A phenylalanine in a loop of the target, an integrase DNA-binding domain-containing protein from Xanthomonadaceae, meets both the framework and the binding loops of the starting nanobody. All structures and outcomes here are computed, not measured.

Target: MLTDTKLRSLKPRASVYRMADCTGLAIEVRPTGSKQWRCRYRFAGKANMAALGEYPSMSLQQARAERDRLRALLKGG

Starting nanobody: EVQLQESGGGLVQAGGSLRLSCAASGRTSSIDNMGWFRQAPGKEREFVAEINWDDGSTYYADSVKGRFTISRDNAKNTVYLQMNSLKPEDTAVYYCAALVVAYRPGLYWGQGTQVTVSS

This is the structural model for those sequences.
């Protein structure tokens, strides 16, 4: 699982990379240094991934809450 | 804050064709995925087809593969379902759905359009 300390310590690399939290949420670090929340989801029969928002404007707690909202929305379908 | 309006449903004989349309309005630039679902009387709503908004990739339920085609018109924020070789088993209310993931996830549904396939 991610922590705020870990998130602040993540540094850009030559290529994009991701660090997983849990339950389909991850932080994506781009070579530019930008950090973007990514979430895996299954809309119907197909697995997908999309951006939730930018760190740090979207905090770890907010990203987890929005991931949970996404999962709840898709649970019915 | 995405609104969806289906159209194109109706009565058609088996073997016939229909094209459904779903026009999206509101916060349409944030849509990540769109799709079609259907619900026959007394049955659960089932997946029919989906299209990913970024890469245009499509996915179909086995029961409609080769007969139905999902497509989009990005300029009009509209998704289509071309239904060919229709069977009585395709009779259902067809619902359009749109998924927004960014910032505040939302799943939006249209009111549905009735498709009736007579033998």
């Amino acid at each position: 699982m991610l922590t705020d300390t870990k998130l602040r310590s993540l540094k850009p690399r030559a290529s994009v990379y991701r660090m997983a939290d849990c339950t389909g949420l991850a932080i994506e670090v781009r070579p530019t240094g930008s950090k973007q929340w990514r979430c895996r989801y299954r809309f119907a029969g197909k697995a997908n991934m999309a951006a939730l928002g930018e760190y740090p404007s979207m905090s770890l707690q907010q990203a987890r809450a929005e991931r949970d909202r996404l999962r709840a929305l898709l649970k019915g379908g | 804050e995405v609104q969806l309006q289906e159209s194109g449903g109706g009565l058609v004989q088996a073997g016939g064709s229909l094209r459904l349309s779903c026009a999206a309005s509101g916060r349409t630039s944030s849509i990540d995925n769109m799709g079609w679902f259907r619900q026959a009387p007394g049955k659960e709503r089932e997946f029919v087809a989906e299209i990913n908004w970024d890469d245009g990739s499509t996915y179909y339920a086995d029961s409609v593969k080769g007969r139905f085609t999902i497509s989009r018109d990005n300029a009009k924020n509209t998704v289509y379902l071309q239904m060919n070789s229709l069977k009585p088993e395709d009779t259902a209310v067809y619902y359009c759905a749109a998924l927004v993931v960014a910032y505040r996830p939302g799943l939006y549904w249209g009111q549905g359009t009735q498709v009736t396939v007579s033998s």

Numbering is sequential along each chain, not by an antibody scheme. The phenylalanine is target F43, and the site extends across a neighboring strand and a helix. Each round alters the working design, the best nanobody so far.

## Round 1: D32E and A97S

D32E lengthens a CDR1 residue resting on target A50, and A97S adds a hydroxyl to a CDR3 residue grazing target F43. In this model, the pair appears to leave the binder much worse at binding. No reliable complex emerges, and the effects of the changes cannot be separated.

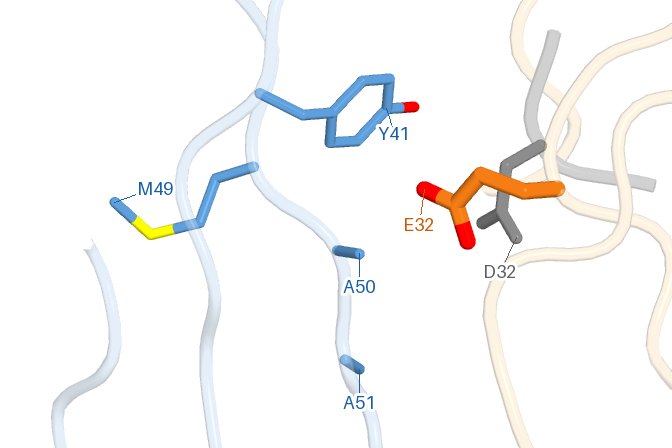
D32E beside target Y41, M49, A50 and A51, with the old side chain gray, the new one orange and target residues blue. Each close-up shows one of several predicted models, with close polar atoms joined by dashes; the text counts only contacts that most of the models share.

## Round 2: A102L

A102L enlarges a CDR3 residue that only brushes target A51 and L52. In a word, predicted binding is better, and this becomes the working design. L102 sits against target A51, probably covering strand surface that alanine hardly reaches. Binder N33 gains a hydrogen bond to target N48 and binder F37 meets target A44, while binder P105 loses its backbone hydrogen bond to target R69.

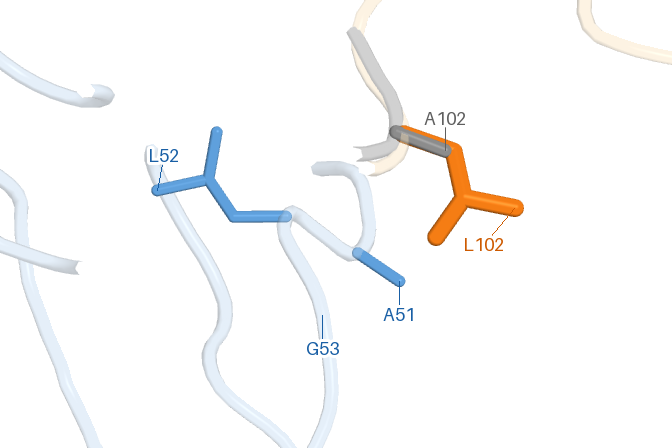
A102L beside target A51, L52 and G53.

## Round 3: E50Q and Y59L

Both changes lie in CDR2. E50 contacts target F43 and K46, hydrogen-bonding to the latter's backbone, and Y59 lies against target G45 and K46. Once they are made, the predicted interaction is severely undermined, with no dependable pose. Losing either the charge or the flat ring could loosen the hold on this loop.

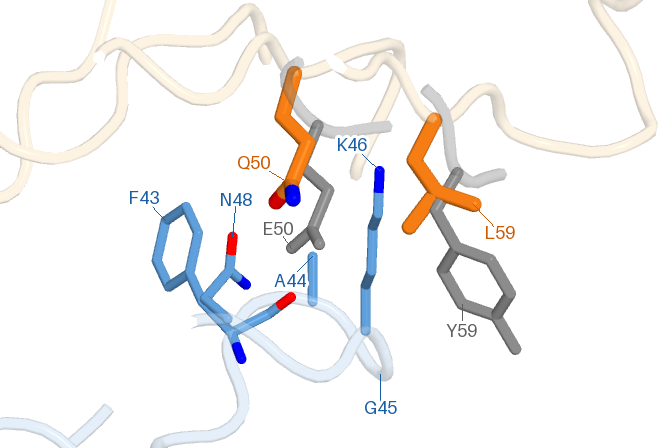
E50Q and Y59L beside target F43, A44, G45, K46 and N48.

## Round 4: Y59W and G106Y

Y59W widens the ring over target G45 and K46, while G106Y adds a side chain where CDR3 skims target L73. Scoring the pair suggests better binding, and both are carried forward. W59 keeps the same partners, and Y106 remains peripheral. Binder E50 now hydrogen-bonds to the target backbone at A44 and G45, and binder S57 leans on target K46. Binder F37 and V101 lose contact with target A44 and Y41, respectively. A snugger fit to the loop may explain the gain, but neither change can be credited alone.

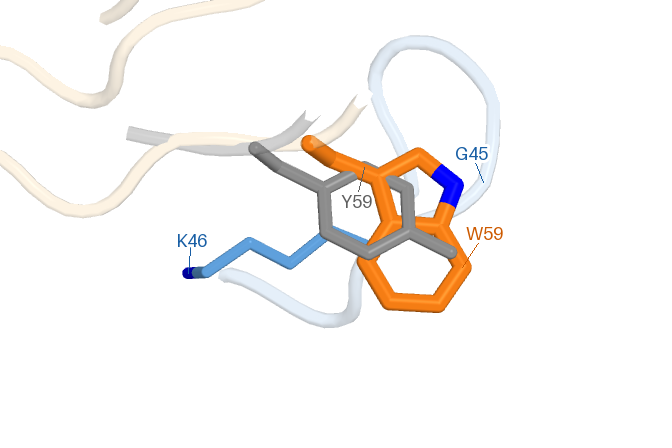
Y59W beside target G45 and K46.

## Round 5: M34Q

M34Q puts a polar amide at a CDR1 position in marginal contact with target F43. The variant is predicted to bind about as well and is not adopted. Q34 is equally marginal, which likely explains the tolerance.

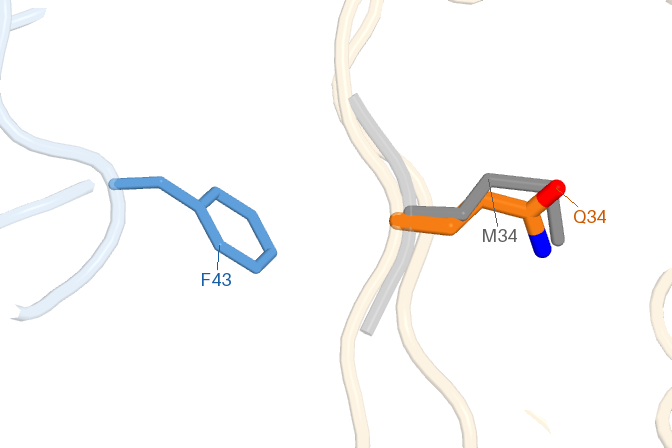
M34Q beside target F43.

## Round 6: L102Y and P105V

In CDR3, L102 now lies on target A51 and L52, and P105 nestles among target L52, E66 and L70. Under L102Y and P105V, predicted binding is far worse, and the complex cannot be placed reliably. The bulkier ring, the loss of proline's backbone constraint, or both may be responsible.

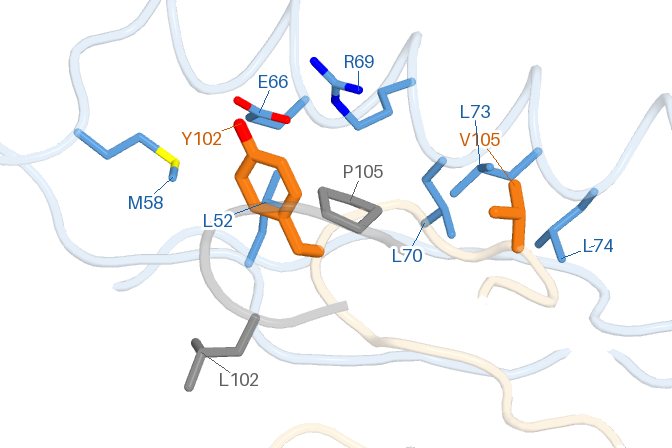
P105V and L102Y, overlaid on the working design's pose, near target L52, E66, R69 and L70.

## Round 7: L102S

L102S puts a small polar residue in place of the leucine covering target A51 and L52. In this model, it appears to leave the binder worse at binding. S102 hardly reaches either residue. Binder Y103 loses its packing and hydrogen bond with target E54, although binder V101 regains target Y41. Leucine's nonpolar bulk may both cover the strand and position its neighbor.

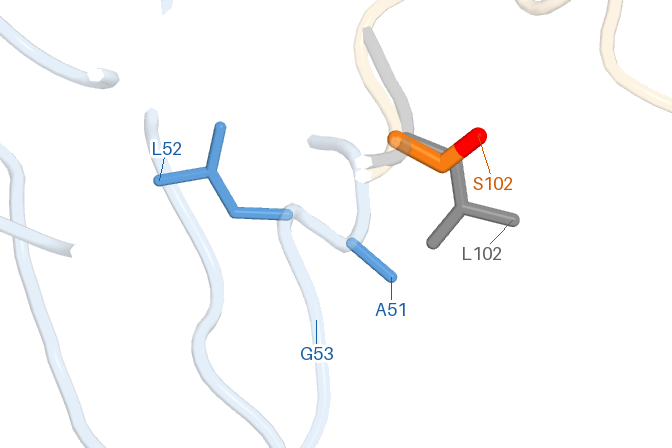
L102S beside target A51, L52 and G53.

## Round 8: N33D

N33D charges a CDR1 residue that contacts target F43 and hydrogen-bonds to target N48. Summed up, predicted binding is much worse, with no credible pose. Aspartate is similar in shape, so the likely causes are the loss of a hydrogen-bond donor and the burial of charge against an aromatic ring.

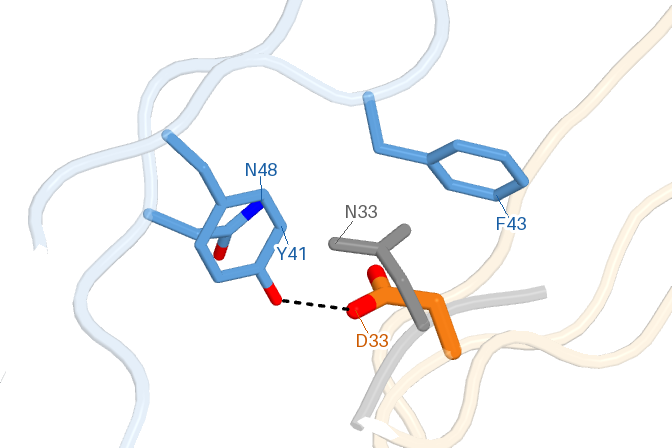
N33D beside target Y41, F43 and N48.

## Round 9: P105D

P105D replaces the proline lodged among target L52, E66 and L70. Once it is made, the modelled interaction is badly undermined and the pose becomes uncertain. A carboxylate would sit poorly between leucines and beside a glutamate, and CDR3 may also lose rigidity.

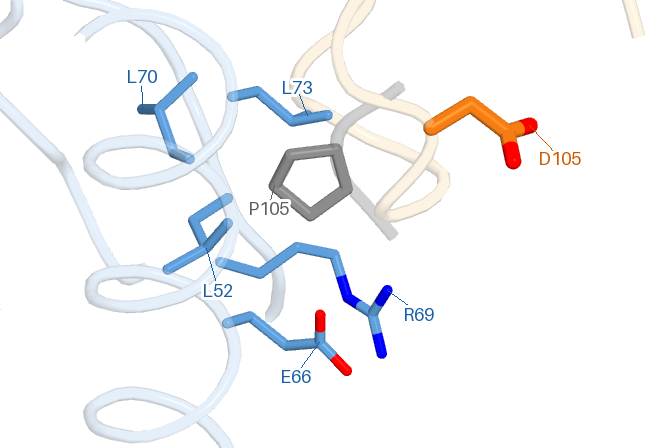
P105D, overlaid on the working design's pose, near target L52, E66, R69 and L70.

## Round 10: S57W and L102W

S57 in CDR2 touches and hydrogen-bonds to target K46, while L102 covers target A51 and L52. Scoring tryptophan at both positions suggests poorer binding. W57 still touches target K46 but loses the hydrogen bond. W102 spreads further, onto target Q36, G53 and E54, while binder Y103 loses its hold on E54. The lost hydrogen bonds may outweigh the added surface, though neither change is isolated.

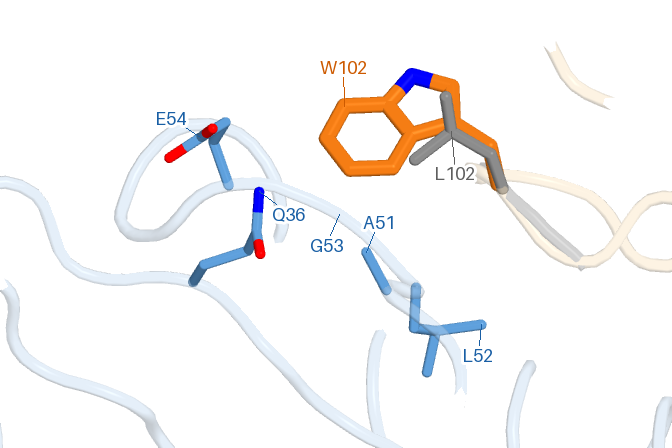
L102W beside target Q36, A51, L52, G53 and E54.

## Round 11: D32N and P105W

D32N neutralizes the residue on target A50, and P105W puts a large ring where proline meets target L52, E66 and L70. The variant is predicted to bind far worse and has no trustworthy pose. Crowding against the helix is plausible, but D32N may also contribute.

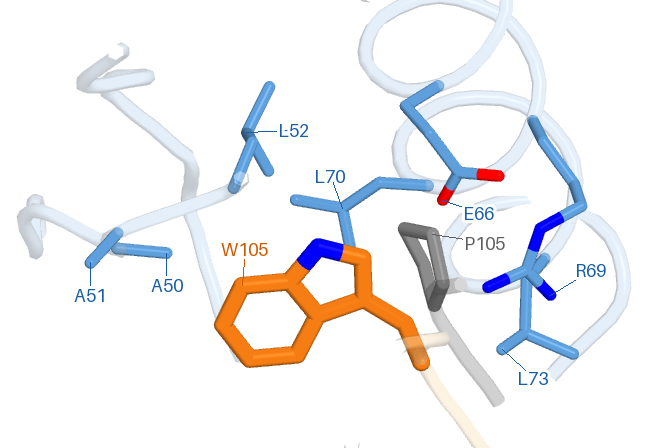
P105W beside target L52, E66, R69, L70 and L73.

## Round 12: L102G

L102G removes the side chain lying on target A51 and L52. Under this change, computed binding is much worse, and no convincing complex forms. The drop exceeds that with serine, perhaps because glycine loosens CDR3 as well as giving up the packing.

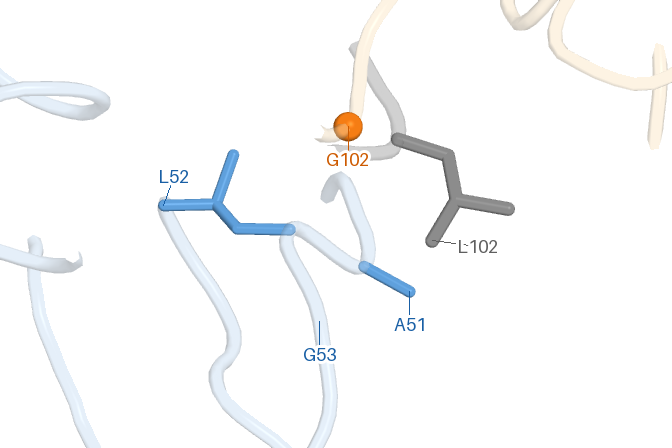
L102G beside target A51, L52 and G53.

## Round 13: N33F and P105D

N33F replaces the amide that meets target F43 and N48, while P105D again charges the position facing target L52, E66 and L70. In this model, the pair appears to leave the binder far worse at binding, without a settled pose. P105D does this alone, so little can be inferred about N33F.

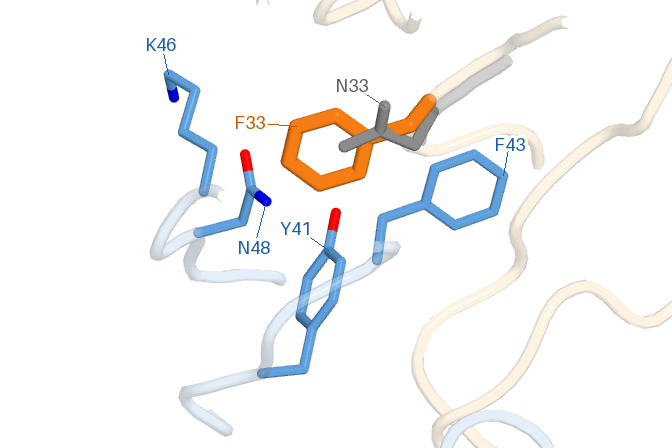
N33F, overlaid on the working design's pose, near target Y41, F43, K46 and N48.

## Round 14: L99E and L107Y

In CDR3, L99 sits among target Y41, F43, L70 and L74, and L107 flanks target F43. The predicted outcome of L99E with L107Y is, in brief, much worse binding, with no reliable placement. Burying glutamate in this hydrophobic patch is the likelier cause, although the larger tyrosine could also interfere.

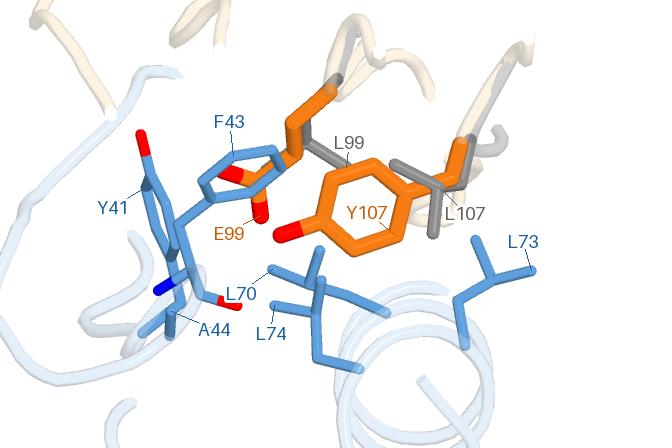
L99E and L107Y, overlaid on the working design's pose, near target Y41, F43, L70 and L74.

## Round 15: E50R and P105L

E50R reverses the charge of a residue that touches target F43 and hydrogen-bonds to the backbone of target A44 and G45. P105L replaces the ring against target L52, E66 and L70. Once both are made, the predicted interaction is greatly undermined, leaving the pose unresolved. Arginine's side chain cannot accept backbone hydrogen bonds, and leucine lacks proline's constraint; either could matter.

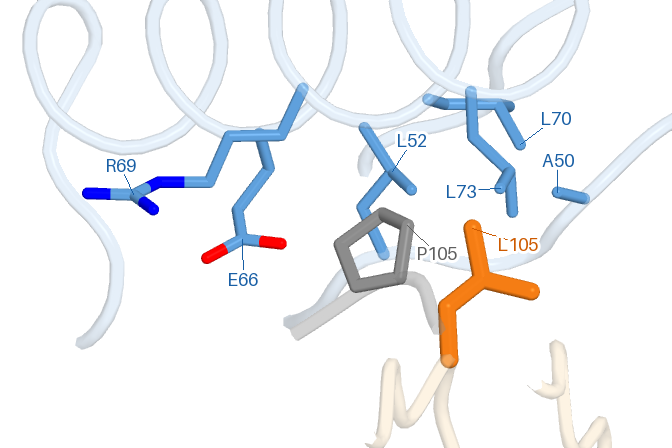
P105L beside target L52, E66, R69, L70 and L73.

## Round 16: D32F

D32F swaps the small acidic residue on target A50 for an aromatic one. Scoring it suggests far poorer binding, with no dependable complex. The modest original contact does not explain so large an effect.

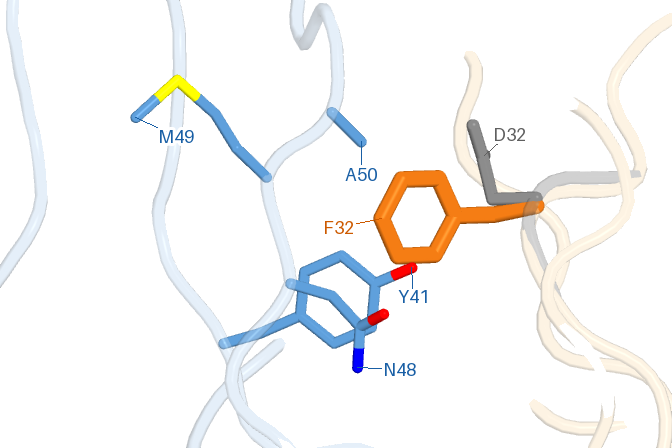
D32F, overlaid on the working design's pose, near target Y41, N48, M49 and A50.

## What the predictions favor

The best design comes from round 4 and carries A102L, Y59W and G106Y. It has a confidently modelled interface and is predicted to bind far better than the starting nanobody.

Final nanobody: EVQLQESGGGLVQAGGSLRLSCAASGRTSSIDNMGWFRQAPGKEREFVAEINWDDGSTWYADSVKGRFTISRDNAKNTVYLQMNSLKPEDTAVYYCAALVVLYRPYLYWGQGTQVTVSS

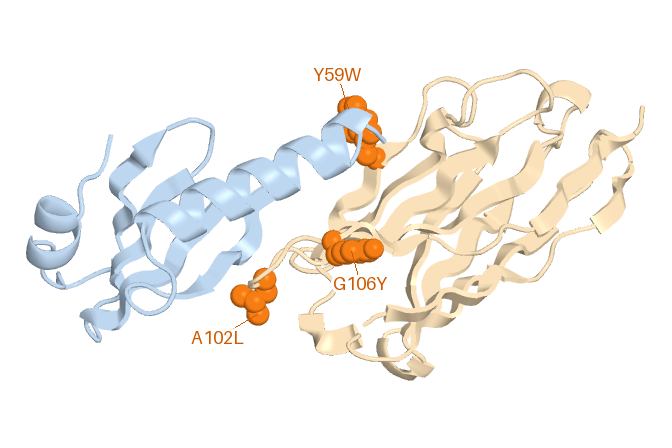
The whole final complex, with the target pale blue, the binder pale orange and side chains that differ from the start as orange spheres.

Around target F43, the predictions favor nonpolar packing, supplied by binder F37, L99 and L107, and a neutral amide at binder position 33 that also bonds to target N48. The target's A44 to K46 loop suits hydrogen bonds from binder E50 and S57 and a broad ring at 59, although these positions are tested only in paired changes.

Along the target strand, the predictions favor a medium-sized hydrophobic residue at binder position 102, with leucine the best tried. Beside it, binder Y103 pairs with the backbone of target L52 and bonds to target E54. Against the helix they favor proline at 105, and they favor keeping aspartate at 32, since every variant replacing either fares far worse, though often with a second change. They argue most directly against aspartate at 33 or 105, phenylalanine at 32, and serine or glycine at 102.